# Redesigning a nanobody against a biotin carrier protein

The target is the biotin carboxyl carrier protein subunit of acetyl-CoA carboxylase from Bacteroidota, or possibly one domain of it. The binding site spans strands and neighboring loops, mixing hydrophobic and charged side chains.

Target sequence: MATLGIGAGAGAVVPELKAPMPGMVLNLLVEPGQEVAKGDPVIVLEAMKMENVIKAPGDARVKALNVATGTAVEKGHLLITFEAR

Starting nanobody, 126 residues: QVQLVESGGGLVQPGGSLRLSCAASGSISTIYIMGWYRQAPGKQRELVAHINSRGNPNYADSVKGRFTISRDNAKNTVYLQMNSLKPEDTAVYYCNEKSWPPSSSDYYGPLVSNSWGQGTQVTVSS

Co-folded model of the target and the binder:
């Protein structure tokens, strides 16, 4: 089971979002520079013939998208890098 | 579960404008993406624009600067303002809604809803 570090309190940022399971990236729902809040949908991943939303793990700004639509990923594959704000 | 009602398509000259509307009704989650896709004859359906429940828009590169997506939260309605239309914009435009449960314990999960409208034809012809 993938575990994310949880940044509690002001200013804490979870720096990376990794794939929780193998699958294929169907949608990128955010762009570099976009601000997100915890729980915002950021990626749709097709796994086991179902569409799964991947959510922002905390409040942050998207620094980089490390995948594109159509990318096949394994569990742990880096998806998004975040920065403060 | 979610019903989508589209309007606003039609025939326009190049350089013209249209405004599409998509009203959503039914059981709508607080975490959602609504937006527009289009499909031209012989092509795959492609994303045009999304807007999330917080009002953050995203656009395909081919429409940036020409199209504007917006929403009216009170009416659960999204709009696509299409300016400077080109023959290449000719397509059936589909409204889509994707929504997820507001689960707080997991950072991923399956869709609760993935709804499509019937489509509205936009034709840009000289």
């Amino acid at each position: 089971m993938a575990t994310l570090g949880i940044g509690a309190g002001a200013g804490a940022v979870v720096p990376e979002l990794k794939a929780p399971m193998p699958g294929m990236v169907l949608n990128l729902l955010v762009e570099p520079g976009q601000e997100v809040a915890k729980g915002d949908p950021v990626i749709v991943l097709e796994a086991m013939k179902m569409e799964n939303v991947i959510k922002a793990p905390g409040d942050a700004r998207v620094k980089a998208l490390n995948v594109a639509t159509g990318t096949a990923v394994e569990k742990g594959h880096l998806l998004i890098t975040f920065e403060a704000r | 579960q979610v019903q989508l009602v589209e309007s606003g398509g039609g025939l326009v000259q190049p350089g013209g404008s249209l405004r599409l509307s998509c009203a959503a009704s039914g059981s709508i989650s607080t975490i959602y993406i609504m937006g527009w896709y289009r499909q031209a004859p012989g092509k795959q359906r492609e994303l045009v624009a999304h807007i999330n429940s917080r009002g953050n828009p995203n656009y395909a590169d081919s429409v940036k600067g020409r199209f504007t997506i917006s929403r009216d939260n009170a009416k659960n309605t999204v709009y696509l303002q299409m300016n400077s239309l080109k023959p290449e914009d000719t397509a059936v435009y589909y409204c889509n809604e994707k929504s997820w449960p507001p689960s707080s314990s997991d950072y991923y999960g399956p869709l609760v809803s993935n709804s499509w409208g019937q489509g509205t034809q936009v034709t840009v012809s000289s």

All structures and binding outcomes here are computed predictions, with no experimental measurements behind them. Numbering is sequential along each chain and follows no antibody scheme.

At the start, the binder's CDR3 loop forms backbone hydrogen bonds with target Glu51, Val53 and Lys55, while CDR1 and CDR2 meet target Leu29. Each variant is built from the best design so far, its parent.

## Ile33 to Phe, Tyr107 to Val, Tyr108 to Gln, Leu111 to Tyr

The predicted affinity with these four changes trails the parent's. In the parent, Ile33 rests on target Leu29, the two tyrosines cover a hydrophobic patch around target Pro20 and Ile54, and Leu111 lies against target Glu51. The variant has no reliable modelled pose, so its contacts cannot tell us which change is responsible. The parent stays.

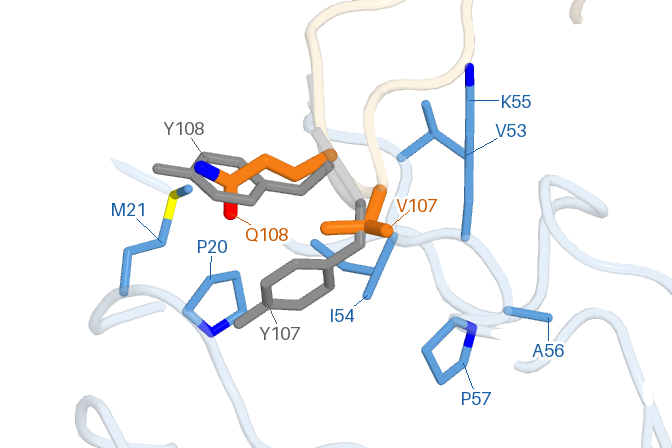
Binder Tyr107 to Val and Tyr108 to Gln, old side chains gray and new ones orange, with target residues including Pro20, Met21 and Ile54 in blue. Dashes in these pictures mark polar contacts in a single prediction; the text goes by what most predictions agree on, which may be fewer bonds.

## Ile31 to Glu

Relative to the parent, Ile31 to Glu is predicted to strongly favor complex formation. Neither side chain at this CDR1 position touches the target consistently. Elsewhere, binder Asn52 and Asn58 gain contact with target Pro41 and Gln34, but binder Lys98 loses its salt bridge to target Glu51, and binder Asp61 nears the similarly charged target Glu31. These mixed shifts do not explain so large a gain. Glu31 is carried forward.

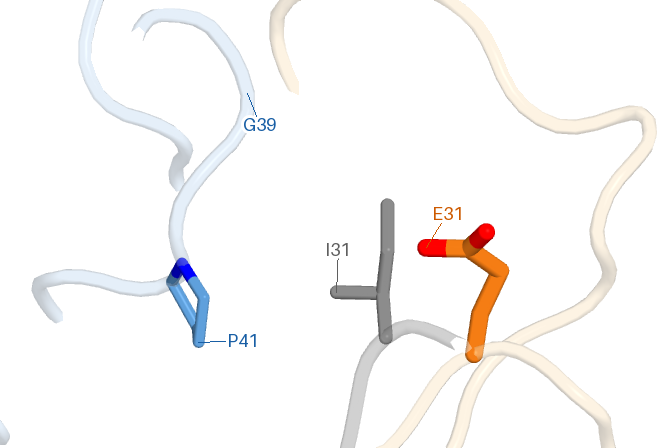
Binder Ile31 to Glu, with target Gly39 and Pro41.

## Arg54 to Lys, Trp100 to Tyr, Ser104 to Gly, Ser105 to Ala

In this variant, the binder's modelled hold on the target is much weaker. Lys54 preserves the salt bridge to target Asp40, and Tyr100 meets target Pro41, Val53 and Lys55 as tryptophan does. Both serines' hydrogen bonds to target Lys55 disappear, although binder Ser103 picks one up. The smaller ring or a looser CDR3 could be responsible, but the effects cannot be separated. None of the changes is kept.

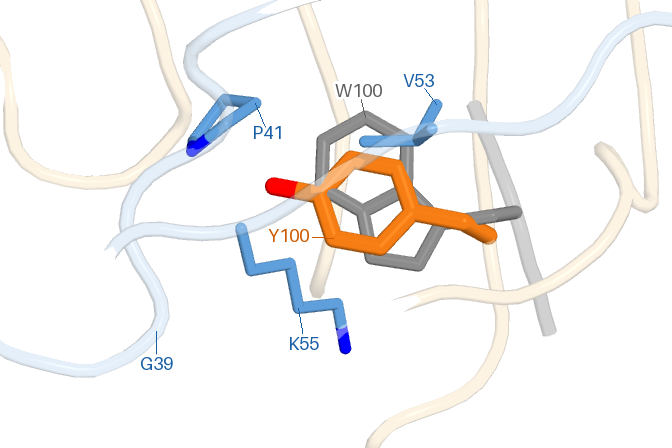
Binder Trp100 to Tyr, with target Pro41, Val53 and Lys55.

## Trp100 to Leu

The Trp100 to Leu change seems to hurt predicted binding badly. This CDR3 tryptophan spans target Pro41, Val53 and Lys55, whereas leucine reaches only Val53. Binder Asn52 and Ser105 also lose contacts, and the return of binder Lys98's salt bridge does not compensate. The broad indole ring probably supplies coverage that a smaller hydrophobic group cannot. Trp100 stays.

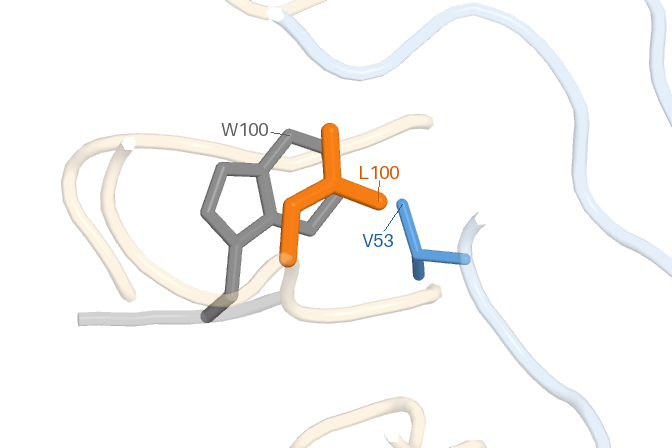
Binder Trp100 to Leu beside target Val53, with the old binder laid onto the new pose.

## Leu111 to Ile

Here is the call for Leu111 to Ile: predicted binding is up. Isoleucine keeps this CDR3 position's backbone bond to target Glu51 and its packing against target Val44, Glu51 and Val53, and adds target Asn52. Among other shifts, binder Lys98 regains its salt bridge and binder Asp61 moves away from target Glu31. Branching next to the backbone suits extended strands, which may help isoleucine fit here. Ile111 joins the parent.

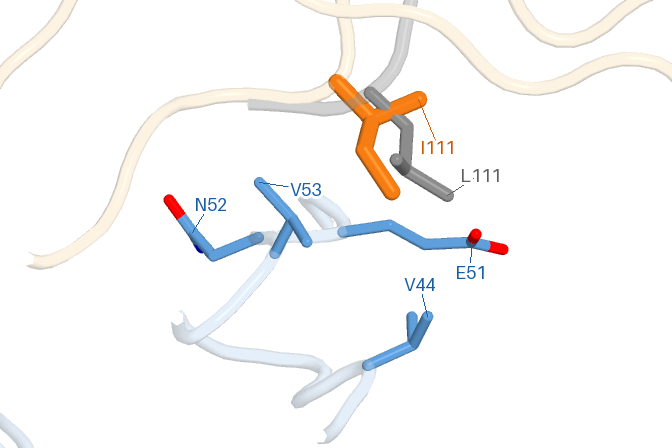
Binder Leu111 to Ile, with target Val44, Glu51, Asn52 and Val53.

## Tyr107 to Glu

The computed affinity conferred by Tyr107 to Glu roughly equals the parent's. Glutamate gives up the ring's contacts with target Leu4 and Pro57 but retains the backbone hydrogen bond to target Lys55. The main chain may therefore matter more than the side chain at this CDR3 position. The parent keeps tyrosine.

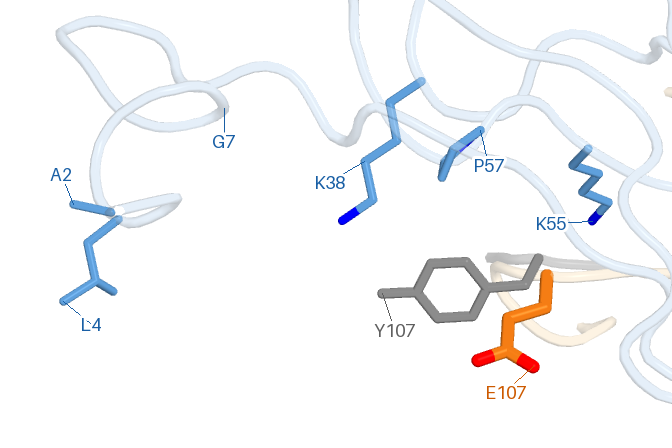
Binder Tyr107 to Glu, with target residues including Leu4, Lys55 and Pro57.

## Pro102 to Asp

Relative to the parent, Pro102 to Asp seems to leave predicted complex formation about the same. Neither residue makes a lasting target contact from this part of CDR3. Binder Ser104 and Ser105 lose hydrogen bonds to target Lys55, while binder Tyr107 gains packing against target Leu17 and Ile54. These shifts may cancel, or simply matter little. Pro102 remains.

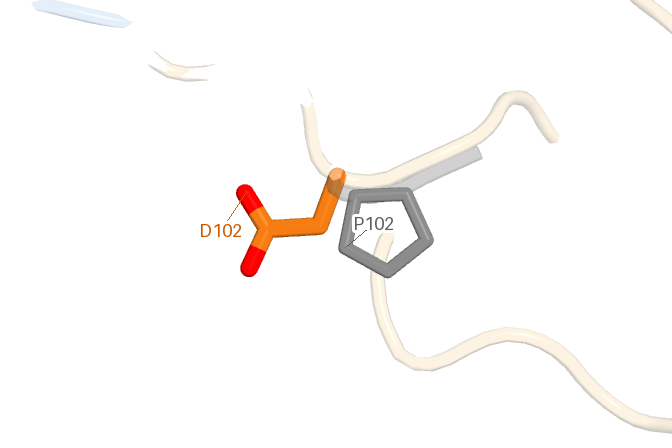
Binder Pro102 to Asp, with no target residue close enough to draw.

## Tyr107 to Val

In the Tyr107 to Val variant, the binder's expected hold on the target is essentially unchanged. Valine touches target Pro20 in place of Leu4 and Pro57, and the backbone bond to target Lys55 again survives. That fits a position tolerant of quite different side chains, and suggests that valine alone does not account for the first variant's loss. The change is not adopted.

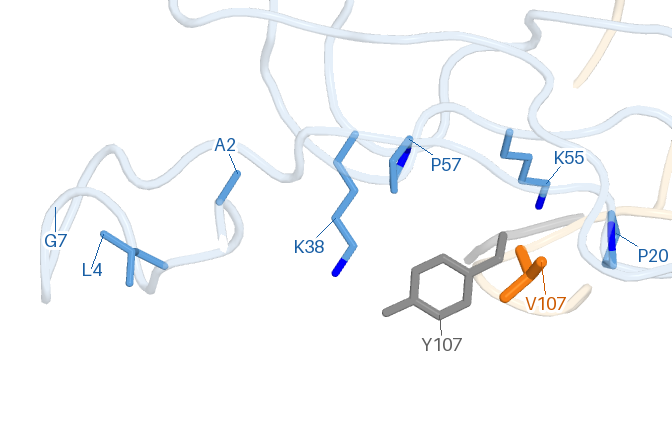
Binder Tyr107 to Val, with target residues including Leu4, Pro20, Lys55 and Pro57.

## Ile33 to Val

The Ile33 to Val change seems to do little to predicted binding. One carbon shorter, this CDR1 side chain no longer rests steadily on target Leu29 and Pro41. Those contacts appear dispensable, at least when a similar branched residue fills the position. Ile33 stays.

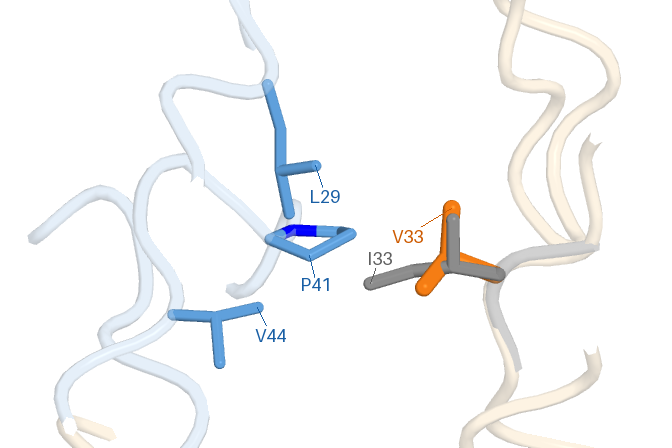
Binder Ile33 to Val, with target Leu29, Pro41 and Val44.

## Asn56 to Arg, Asn58 to Gly, Gly109 to Ser, Ser113 to Glu

Here is the call for these four changes: computed binding is up. In CDR2, Arg56 turns a glancing contact into a salt bridge with target Asp40, though it also approaches the positive target Arg85. Gly58 gives up asparagine's contacts with target Leu29 and Glu31.

In CDR3, Ser109 keeps the backbone bond to target Val53 and adds a hydrogen bond to target Lys55, while position 113 has no stable contact before or after. The new polar bonds plausibly outweigh the losses, but no single change can be credited. All four are carried forward.

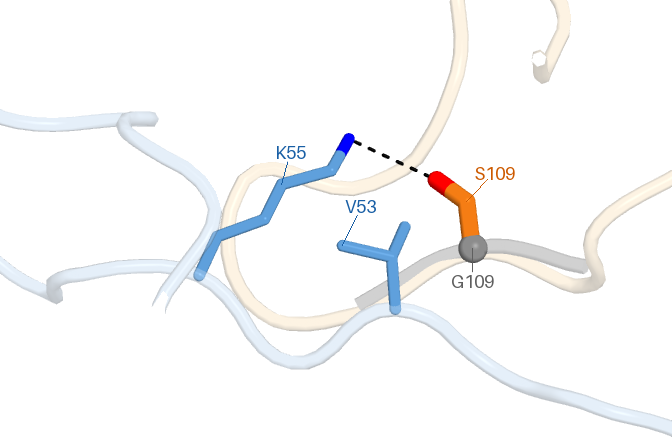
Binder Gly109 to Ser, with target Val53 and Lys55.

## Ile33 to Pro

The predicted affinity conferred by Ile33 to Pro falls far below the parent's. Proline still touches target Pro41 but loses target Leu29, and several CDR2 contacts rearrange. Lost packing is an unlikely explanation, since valine sheds it without apparent cost. More likely, proline's constrained ring and missing amide hydrogen disturb the binder's backbone. The change is dropped.

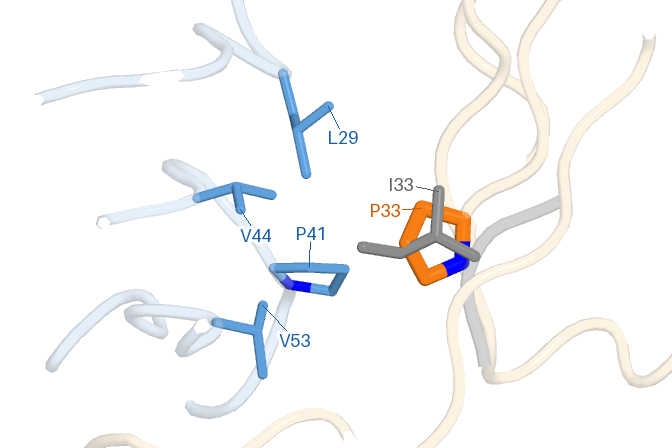
Binder Ile33 to Pro, with target Leu29, Pro41, Val44 and Val53.

## Arg56 to Lys, Lys98 to His, Trp100 to Glu, Ile111 to Tyr

Relative to the parent, this combination is predicted to strongly disfavor complex formation. The parent's Arg56 and Lys98 pair with target Asp40 and Glu51, while its Trp100 and Ile111 both lie against target Val53. The variant cannot be placed on the target with confidence. Replacing the broad ring with a charge is a reasonable suspect, given the Trp100 to Leu result, but the others may contribute. The parent stands.

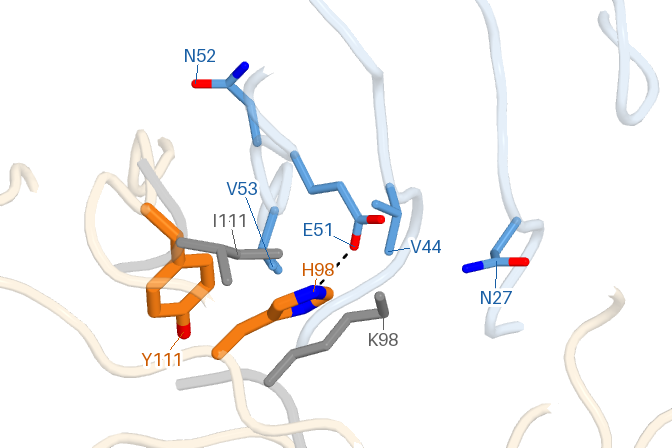
Binder Ile111 to Tyr and Lys98 to His, with target residues including Val44, Glu51 and Val53.

## Ile111 to Lys

In the Ile111 to Lys variant, the binder's modelled hold is far weaker. Lysine might seem a natural partner for target Glu51, yet it only grazes that residue. The backbone bond to Glu51 disappears, along with packing against target Val44, Asn52 and Val53, and new contacts from binder Val112 do not make up for it. A long, charged side chain probably fits poorly beside the two target valines. Ile111 stays.

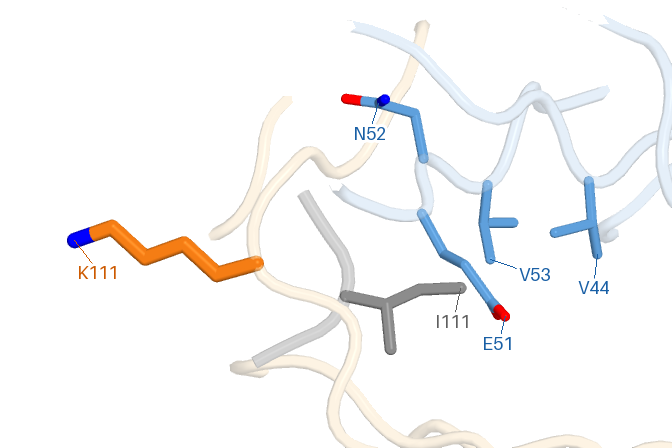
Binder Ile111 to Lys, with target Val44, Glu51, Asn52 and Val53.

## Trp100 to Leu, Ser105 to Trp, Tyr108 to Ile, Ser109 to Leu

These CDR3 changes seem to hurt predicted binding severely. Positions 100, 105 and 109 all lose their contacts with target Lys55, while Ile108 still covers target Pro20, Met21 and Ile54. Trp100 to Leu is costly by itself in an earlier parent and could explain much of the loss. The new tryptophan at 105 merely brushes target Lys38. Nothing is carried forward.

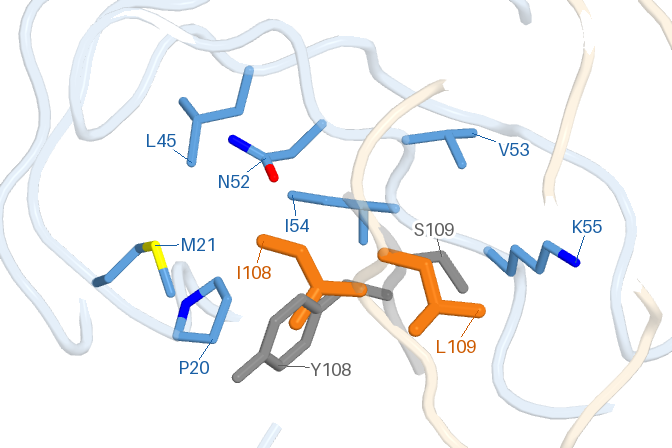
Binder Tyr108 to Ile and Ser109 to Leu, with target residues including Pro20, Met21, Ile54 and Lys55.

## Arg54 to Gly, Ser104 to Asn, Asp106 to Gln, Tyr108 to Met

Here is the call for this set: predicted binding is about flat. Gly54 loses the salt bridge to target Asp40, perhaps tolerably because binder Arg56 still supplies one. Asn104 makes no regular contact, and Gln106 gives up packing against target Lys38. Met108 covers target Pro20, Met21 and Ile54 and adds target Asn52, suggesting that this patch does not require an aromatic ring. The parent is retained.

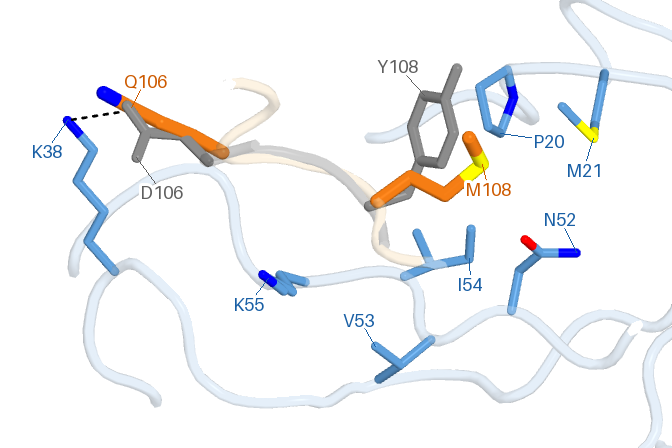
Binder Tyr108 to Met and Asp106 to Gln, with target residues including Pro20, Met21, Lys38 and Ile54.

## Asn114 to Lys

The expected affinity conferred by Asn114 to Lys about equals the parent's. This CDR3 position exchanges a hydrogen bond to target Glu51 for a salt bridge and packing with the same residue. The extra charge may add little because binder Lys98 already pairs with that glutamate. Asn114 remains.

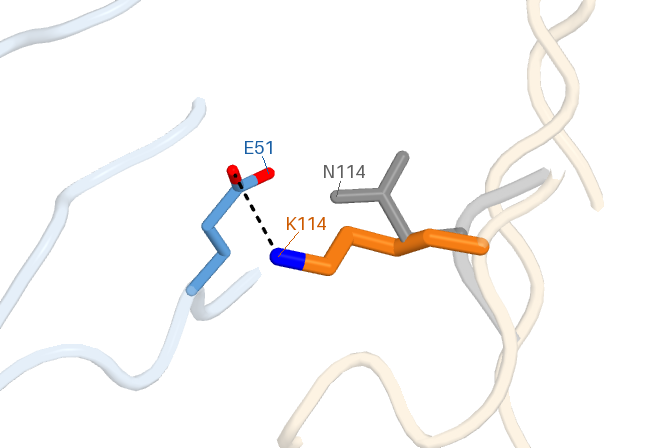
Binder Asn114 to Lys, with target Glu51.

## The final design and what this target wants

The best design overall carries Ile31 to Glu, Asn56 to Arg, Asn58 to Gly, Gly109 to Ser, Leu111 to Ile and Ser113 to Glu. Its predicted binding is far better than the starting nanobody's, and its interface is modelled with confidence.

Final sequence: QVQLVESGGGLVQPGGSLRLSCAASGSISTEYIMGWYRQAPGKQRELVAHINSRGRPGYADSVKGRFTISRDNAKNTVYLQMNSLKPEDTAVYYCNEKSWPPSSSDYYSPIVENSWGQGTQVTVSS

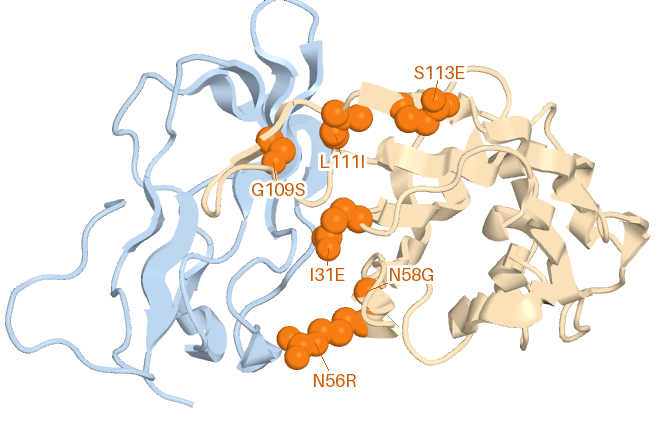
The final complex, with the target pale blue, the binder pale orange and side chains that differ from the start as orange spheres.

The predictions favor a CDR3 that runs along the target's strand, with binder positions 107, 109 and 111 bonding to the backbone of target Lys55, Val53 and Glu51. The clearest side-chain preferences are a broad tryptophan at 100, over target Pro41, Val53 and Lys55, and a branched, hydrophobic isoleucine at 111, beside target Val44 and Val53. Binder position 107 is permissive, while several hydrophobic residues at 108 can cover target Pro20, Met21 and Ile54.

Around this core, the predictions favor glutamate at binder position 31, for reasons the contacts leave unclear, and Arg56, Gly58, Ser109 and Glu113 as a group. Positive binder residues face the target's acids: Arg54 and Arg56 at Asp40, Lys64 at Glu31, and Lys98 at Glu51. A further salt bridge to target Glu51 brings no computed gain. The changes to avoid, on these predictions, are shrinking binder Trp100, putting lysine at 111 and introducing proline at 33.